User: The target is a ROK family protein from Staphylococcaceae, possibly a single domain of it: MQYFVADFFNPNTQLSIIDGQGEIIDQQTVRIEPTQYVNQLAEYIIELSHENHLYHDDIKAIGLNITDIESINYTDSEQLKADLESKFGFSAIVDKDHDTLVKSLVE
The starting nanobody, numbered sequentially along its chain, is: QVQLQESGGGLVQAGGSLRLSCATSTHNLSNYTMAWFRQAPGKEREFVAVLSRNGDRTDYANSVKNRFTISRDNAKNTVYLQMNSLKPEDTAVYYCAAVQLRLKNYKPRLFDNWGQGTQVTVSS

Predicted starting complex, target first:
């Protein structure tokens, strides 16, 4: 089972695929329009998944590391989590710390 | 960023041995995942060996397993590739690479620091 991690370092997003030990399978840095964040993030996740021969059932969850959700036009982190889960069809976690996020994903 | 310098390449007869070195004066390599890649003319750069950050794990391409050994001397801040039982197919430019990530896959694009390369030529 694989996981996605998106680290938002305004204006860039570092998008990673990790395994159950938190080790990097692949990674790229992308720039996403704040007003289209969830939609464009999904486009990049699909692209990186296909490059790695991963399909929907291979992905257990996504984590979004973001300090300020208002920078992507959200005011409620539970709504952001819900929108991510609705868009991707798998579990999502939103957090402000990369290491905490990865630990929560792979537990 | 990290300025890596390879050395120890050369011409060797099949069945012989060489030891490659990779060093820097600018950074502590124990904090890096260190890898060797090689590139023969007209071919893509291919993975050879990796040593995880802090030296707790190694991995090798199947074509070099049991013949090549990656190691680190922390006191000298140097990573080595010991190459034994060399074959003509091992002829390539060998590159040292480094990154501050824990990796599962060893794709060249995941490494952000590269040496200039050292030529290894294995004659029949």
């Amino acid at each position: 089972m694989q996981y996605f991690v998106a680290d938002f370092f305004n204006p860039n997003t570092q998008l990673s695929i990790i395994d159950g030990q938190g080790e990097i399978i692949d990674q790229q840095t992308v720039r996403i329009e704040p007003t289209q964040y969830v939609n464009q993030l999904a486009e990049y996740i699909i692209e990186l998944s296909h490059e790695n021969h991963l399909y929907h059932d291979d992905i257990k969850a996504i984590g979004l590391n973001i300090t300020d959700i208002e920078s992507i036009n959200y005011t409620d982190s539970e709504q952001l989590k819900a929108d991510l889960e609705s868009k991707f069809g798998f579990s999502a976690i939103v957090d402000k710390d990369h290491d905490t996020l990865v630990k929560s994903l792979v537990e | 960023q990290v300025q890596l310098q390879e050395s120890g390449g050369g011409l060797v007869q099949a069945g012989g041995s060489l030891r490659l070195s990779c060093a820097t004066s600018t950074h502590n390599l124990s904090n890096y995942t260190m890898a060797w890649f090689r590139q023969a003319p007209g071919k893509e750069r291919e993975f050879v060996a990796v040593l995880s950050r802090n030296g707790d794990r190694t991995d090798y391409a199947n074509s070099v397993k049991n013949r090549f050994t990656i190691s680190r001397d922390n006191a000298k801040n140097t990573v080595y590739l010991q190459m034994n039982s060399l074959k003509p197919e091992d002829t390539a430019v060998y590159y040292c690479a480094a990154v501050q990530l824990r990796l599962k896959n060893y794709k060249p694009r995941l490494f952000d620091n590269w040496g200039q390369g050292t030529q290894v030529t294995v004659s029949s």

Reply: All structures and binding outcomes here are predicted by computation, and none is measured.

User: The first round is R109H, in the binder's CDR3. How does it fare?

Reply: It outperforms the start in silico and becomes the running best. Arg109 forms salt bridges with the target's Asp26 and Glu51. Histidine gives these up, hydrogen-bonding instead to Asp26 and the backbone of Gln27. A compact polar group may fit beside this target strand better than a long, flexible charged one.

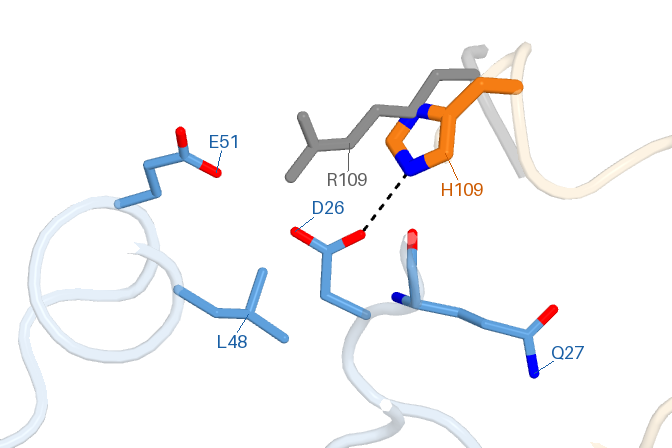
R109H, with the old side chain in gray, the new one in orange, and target residues Asp26, Gln27, Leu48 and Glu51 in blue. Dashes in these pictures mark polar contacts in a single prediction; the text goes by what most predictions agree on, which may be fewer bonds.

User: What about R57Y, in CDR2?

Reply: The calculation disfavors it, so the running best stands. The binder's Arg57 pairs with the target's Glu23, whereas tyrosine finds no lasting partner and the pose shifts. That charge pair probably helps position the nanobody.

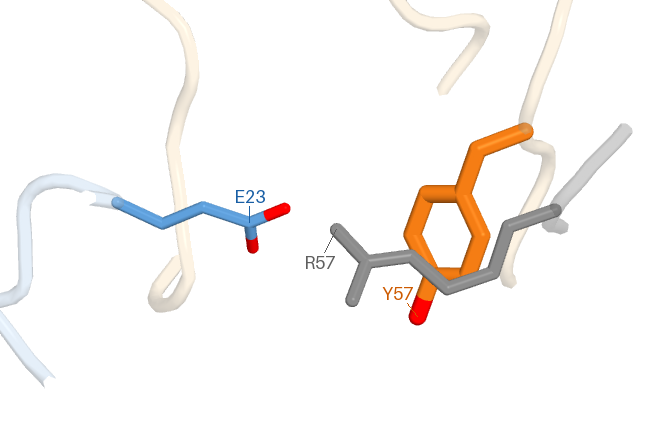
R57Y beside target Glu23.

User: And R57Y+L101Y?

Reply: The pair underperforms and is dropped. Tyr57 again loses the salt bridge to target Glu23. In CDR3, Tyr101 keeps leucine's contact with target Ile24, leans against His98 and hydrogen-bonds to Gln14, while the binder's Lys107 loses its bond to target Asn52. The new contacts do not rescue R57Y, though L101Y's own effect is unclear.

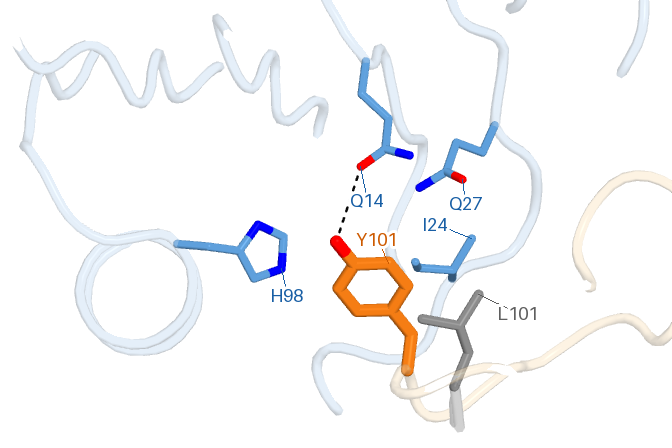
L101Y with target Gln14, Ile24, Gln27 and His98.

User: What does L103Y+N105V do in CDR3?

Reply: It is predicted to destabilize the complex greatly, leaving no reliable pose. In the running best, Leu103 rests against target Ile24, and Asn105 hydrogen-bonds to the backbone of Ile25. Tyrosine adds bulk and valine has no polar side chain, so either could be responsible.

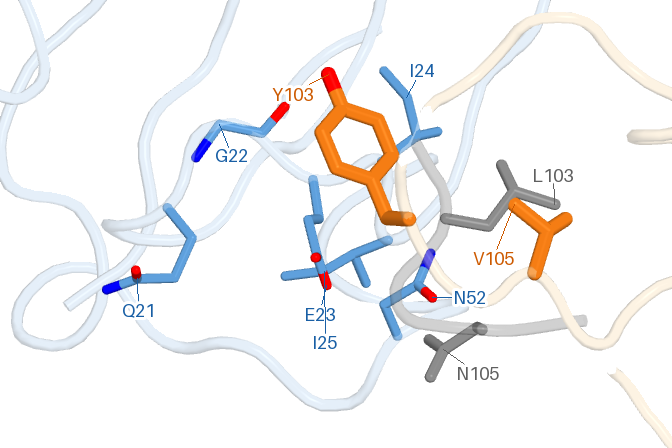
L103Y+N105V laid onto the earlier pose, near target Glu23, Ile24 and Ile25.

User: Next is L101A+R102Y+K107R, all in CDR3.

Reply: This set is disfavored by the calculation. Ala101 only grazes target Ile24, which leucine lies against. Tyr102 keeps the backbone hydrogen bond with Ile24, but replaces arginine's salt bridge to Glu23 with simple packing. Arg107 retains lysine's salt bridge to Asp26 and bond to Asn52, with less packing against Asp26. Each edit gives something up, and their shares cannot be separated.

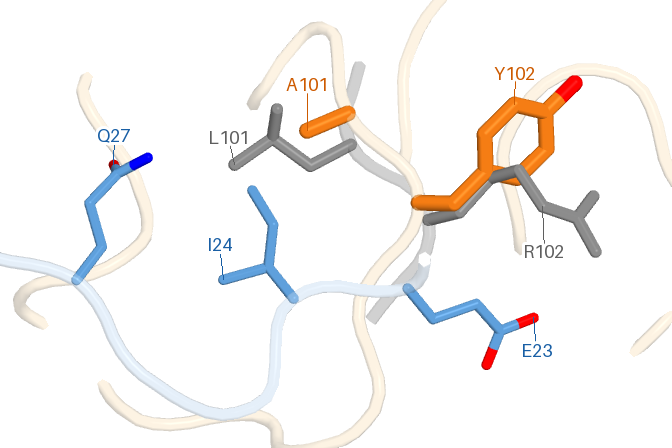
R102Y and L101A with target Glu23, Ile24 and Gln27.

User: How does L103M do alone?

Reply: It underperforms by a wide margin in silico, and the binder has no dependable placement. Methionine is hydrophobic and close to leucine in size, so the lone contact with target Ile24 hardly explains so large an effect. Leucine's branched shape may matter, either for that contact or for holding the loop in form.

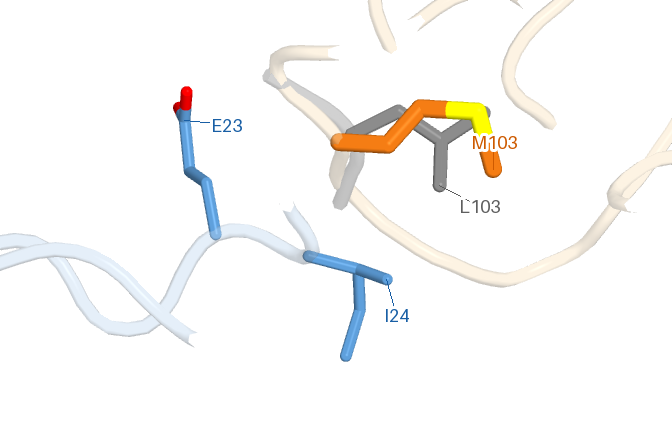
L103M laid onto the earlier pose, beside target Glu23 and Ile24.

User: What comes of K104R+N105Q+L110F?

Reply: The calculation strongly disfavors it and settles on no pose. In the running best, Lys104 pairs its backbone with target Ile24 and lies against Ile25, Asn105 bonds to Ile25's backbone, and Leu110 covers Asp26 and Gln27. These CDR3 edits all enlarge side chains along one target strand. Crowding is plausible, but no single edit can be blamed.

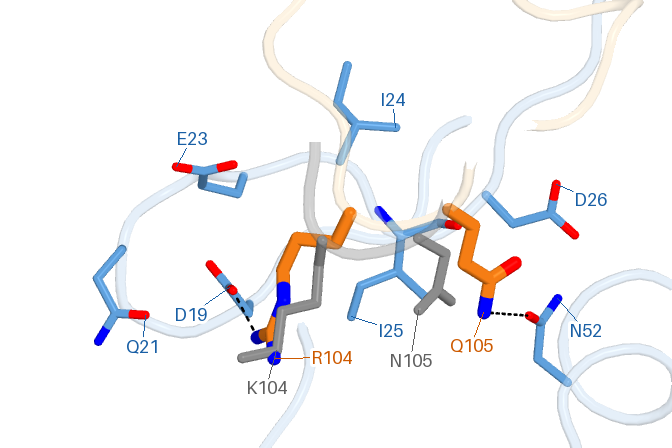
K104R and N105Q with target Asp19, Glu23, Ile24, Ile25 and Asp26.

User: And R102N by itself?

Reply: A large destabilization is predicted, with no trustworthy pose. Arg102 forms a salt bridge with target Glu23 and a backbone hydrogen bond with Ile24. Asparagine lacks both the charge and the reach. Since the Tyr102 variant still docks without that charge, side-chain size or loop shape probably matters too.

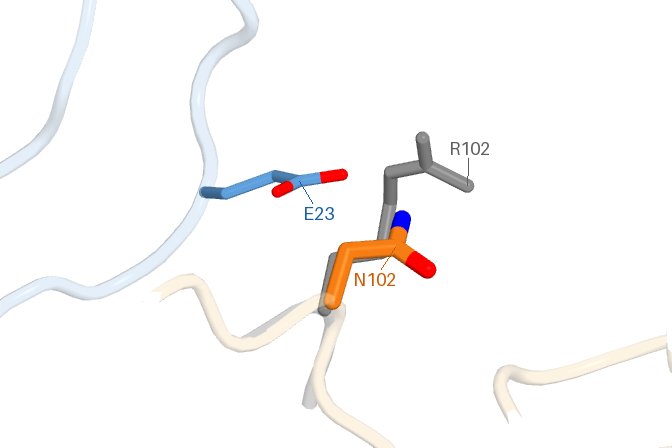
R102N laid onto the earlier pose, next to target Glu23.

User: What happens with L101V+L103V?

Reply: It heavily underperforms the running best, and its docking is unresolved. Both leucines touch target Ile24. Valine stays hydrophobic but is shorter and branches closer to the backbone, so it may fall short of Ile24 or alter the loop. The L103M result makes position 103 a suspect.

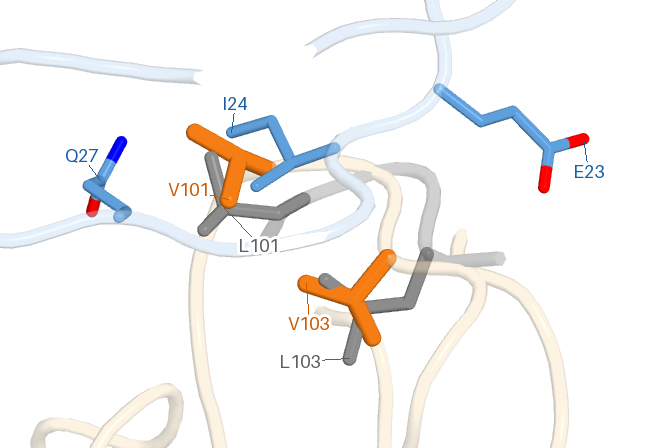
L101V+L103V with target Glu23, Ile24 and Gln27.

User: How about L103F+L110Y?

Reply: This is strongly disfavored by the calculation, with no credible arrangement of the complex. Rigid rings replace the leucine against target Ile24 and the leucine over Asp26 and Gln27. They may be too bulky for these spots, although either edit could cause the loss alone.

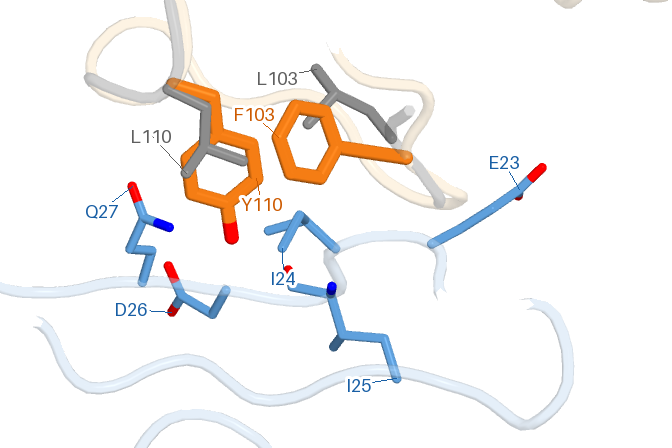
L103F+L110Y laid onto the earlier pose, along target Glu23 to Gln27.

User: What does L101Q+K104R give?

Reply: It is predicted to stabilize the complex and becomes the running best. Gln101 lies against target Ile24, as leucine does. Arg104 keeps lysine's backbone bond with Ile24 and contact with Ile25, and adds salt bridges to Asp19 and Glu23, packing against Glu23 and a hydrogen bond to Gln21. Arginine's broad charged tip suits such an acidic patch and may explain the gain, though the edits come together. K104R is evidently tolerated without N105Q and L110F.

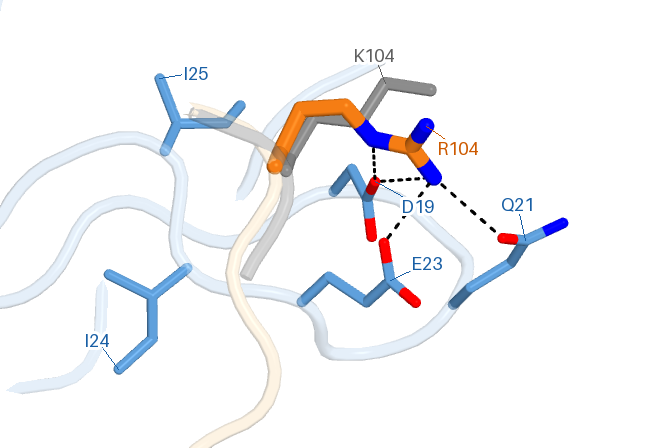
K104R with target Asp19, Gln21, Glu23, Ile24 and Ile25.

User: On that design, what about R102M+N105M+H109N?

Reply: The trio underperforms severely in silico and yields no reliable pose. Methionines cannot reproduce Arg102's salt bridge to target Glu23 or the polar side chain of Asn105 beside Ile25. Asn109 may also miss histidine's bond to Asp26. Losing several polar contacts at once is a plausible cause.

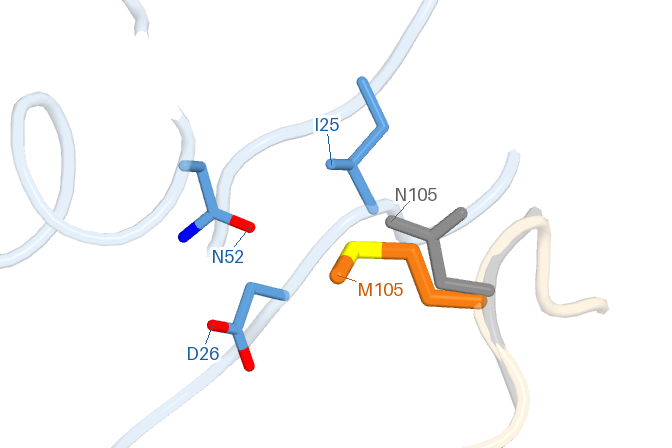
N105M laid onto the earlier pose, near target Ile25, Asp26 and Asn52.

User: And N28T, in CDR1?

Reply: The predicted outcome is essentially unchanged, and the edit is not kept. Neither asparagine nor threonine makes a persistent contact with the target here, which fits a neutral swap between small polar residues.

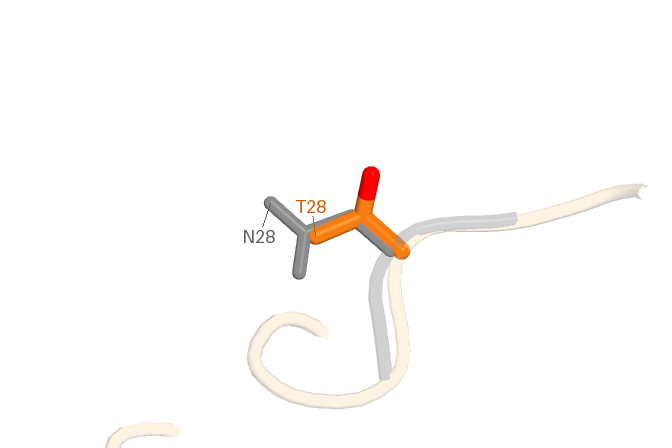
N28T, with no target residue near enough to draw.

User: What does R104F do?

Reply: It is predicted to destabilize the complex sharply, and no convincing pose remains. Phenylalanine could in principle still cover target Ile25, but it cannot make arginine's salt bridges to Asp19 and Glu23 or its bond to Gln21. A nonpolar ring seems a poor match for this acidic patch.

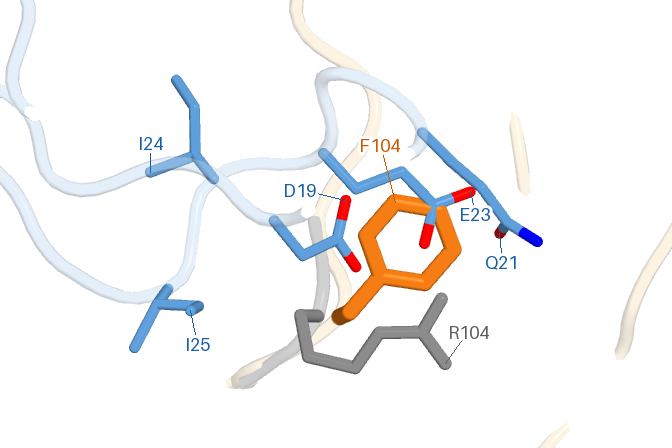
R104F laid onto the earlier pose, among target Asp19, Gln21, Glu23 and Ile25.

User: How does N31D+N54G+V99T fare?

Reply: The calculation favors it, making it the running best. These positions, in CDR1, CDR2 and CDR3 respectively, have no stable contact with the target before or after. Elsewhere, the binder's Gln101 gains a hydrogen bond to target Gln27, and Arg102 loses its packing against Glu23 while keeping the salt bridge. An indirect effect on loop shape is possible, but the contacts do not settle why it helps or which edit matters.

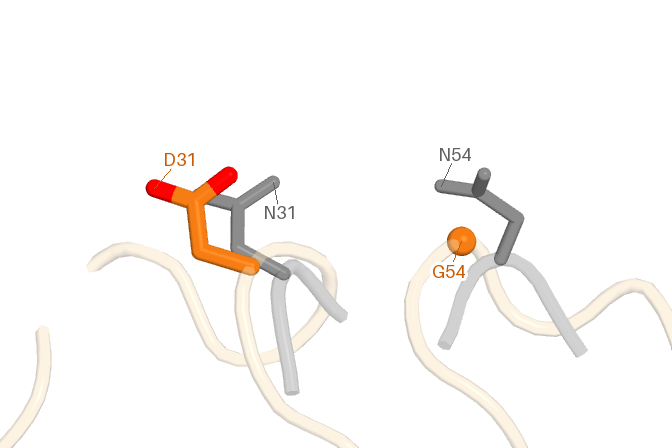
N31D and N54G, with no target residue close enough to show.

User: Next comes L103T+R104P+L110Y.

Reply: It underperforms drastically in silico, with no dependable docking. Threonine offers target Ile24 less hydrophobic surface than leucine. Proline removes the charge facing Asp19 and Glu23, and lacks the backbone NH used in strand pairing. Tyrosine enlarges position 110, where leucine now touches Ile24 as well as Asp26 and Gln27. Any of these could contribute.

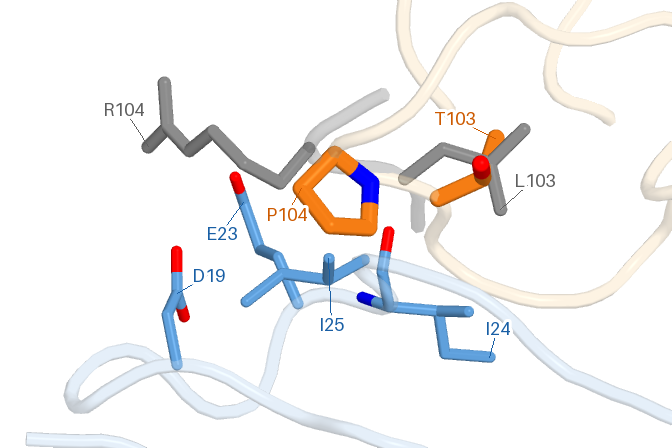
R104P and L103T laid onto the earlier pose, by target Asp19, Glu23, Ile24 and Ile25.

User: And N105D+K107Y?

Reply: The pair is heavily disfavored by the calculation, which cannot place the binder with confidence. Asn105 hydrogen-bonds to the backbones of target Ile24 and Ile25, while Lys107 pairs with Asp26 and bonds to Asn52 on a helix. Adding a negative charge and removing a positive one probably both work against this acidic surface.

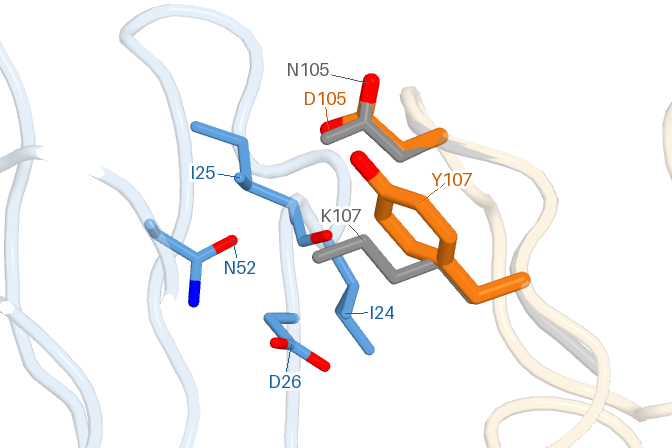
N105D+K107Y laid onto the earlier pose, near target Ile24, Ile25, Asp26 and Asn52.

User: What about R57K?

Reply: It performs about the same in silico, so Arg57 stays. Lysine preserves the salt bridge to target Glu23, although the binder's Leu110 loses touch with Ile24. Taken with R57Y, this suggests that positive charge matters more here than which residue supplies it.

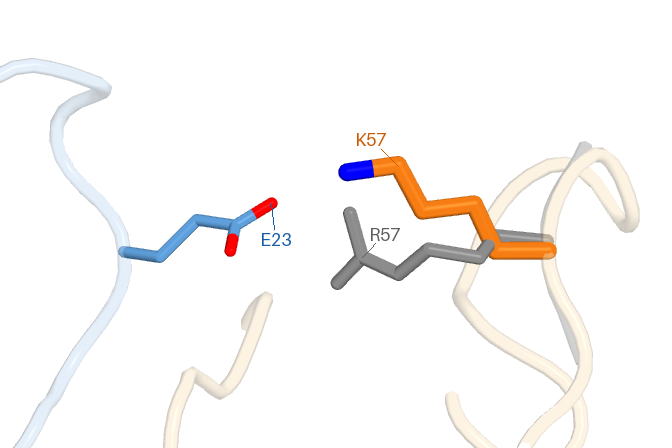
R57K beside target Glu23.

User: What is the outcome of R104V+H109Y?

Reply: It is predicted to destabilize the complex substantially, and the binder docks differently. Val104 loses arginine's salt bridges to target Asp19 and Glu23, moves its backbone pairing from Ile24 to Ile25, and touches Asp26. Tyr109 trades histidine's bond to Asp26 for one to Asp19 and leans on Gln21. Losing the charged anchor may let the loop reposition, though H109Y could contribute.

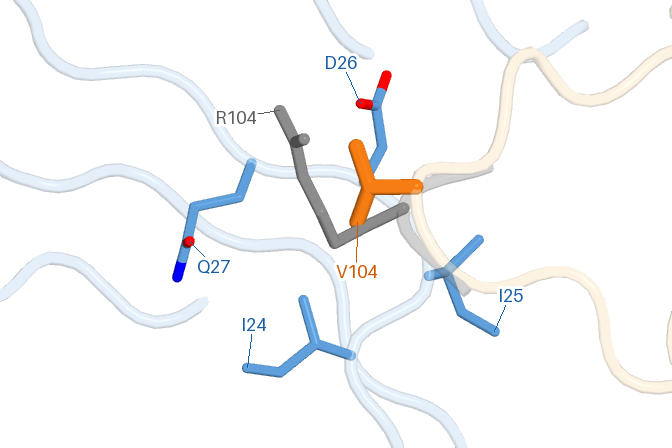
R104V with the old binder laid onto the new pose, along target Ile24, Ile25, Asp26 and Gln27.

User: Which design is best overall, and what does this target want?

Reply: The best carries N31D+N54G+V99T+L101Q+K104R+R109H. It far outperforms the start in silico, with a moderately confident predicted interface.

Its sequence is: QVQLQESGGGLVQAGGSLRLSCATSTHNLSDYTMAWFRQAPGKEREFVAVLSRGGDRTDYANSVKNRFTISRDNAKNTVYLQMNSLKPEDTAVYYCAATQQRLRNYKPHLFDNWGQGTQVTVSS

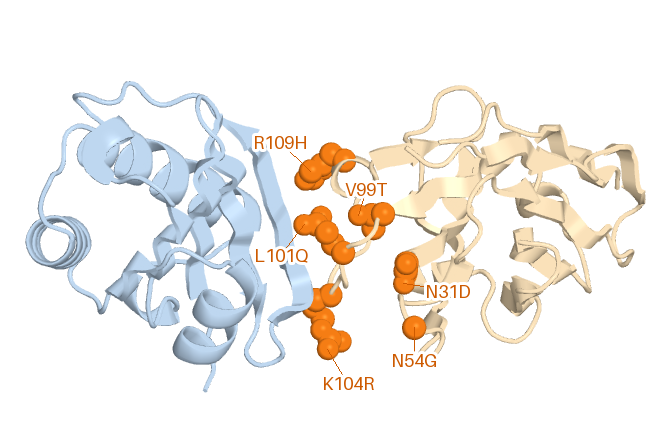
The final complex, with the target pale blue, the binder pale orange, and side chains that differ from the start as orange spheres.

The predictions favor a CDR3 that runs along the target strand from Glu23 to Gln27, with the backbones of binder positions 102, 104 and 105 hydrogen-bonding to Ile24. Positive side chains meet the surrounding acids: Arg104 at Asp19 and Glu23, Arg102 at Glu23, Lys107 at Asp26, and arginine or lysine from CDR2 position 57 at Glu23.

More charge is not always favored, since histidine outperforms arginine at binder position 109. Gln101 suits a spot where it can both touch target Ile24 and bond to Gln27. Leu103 is best left against Ile24, as even methionine is strongly disfavored. Asn105 and Leu110 also look worth keeping, though they change only alongside other edits.

The predictions argue against replacing Leu103, removing the positive charge at 57, 102 or 104, and, less certainly, putting an acid at 105 or aromatic rings at 107 and 110.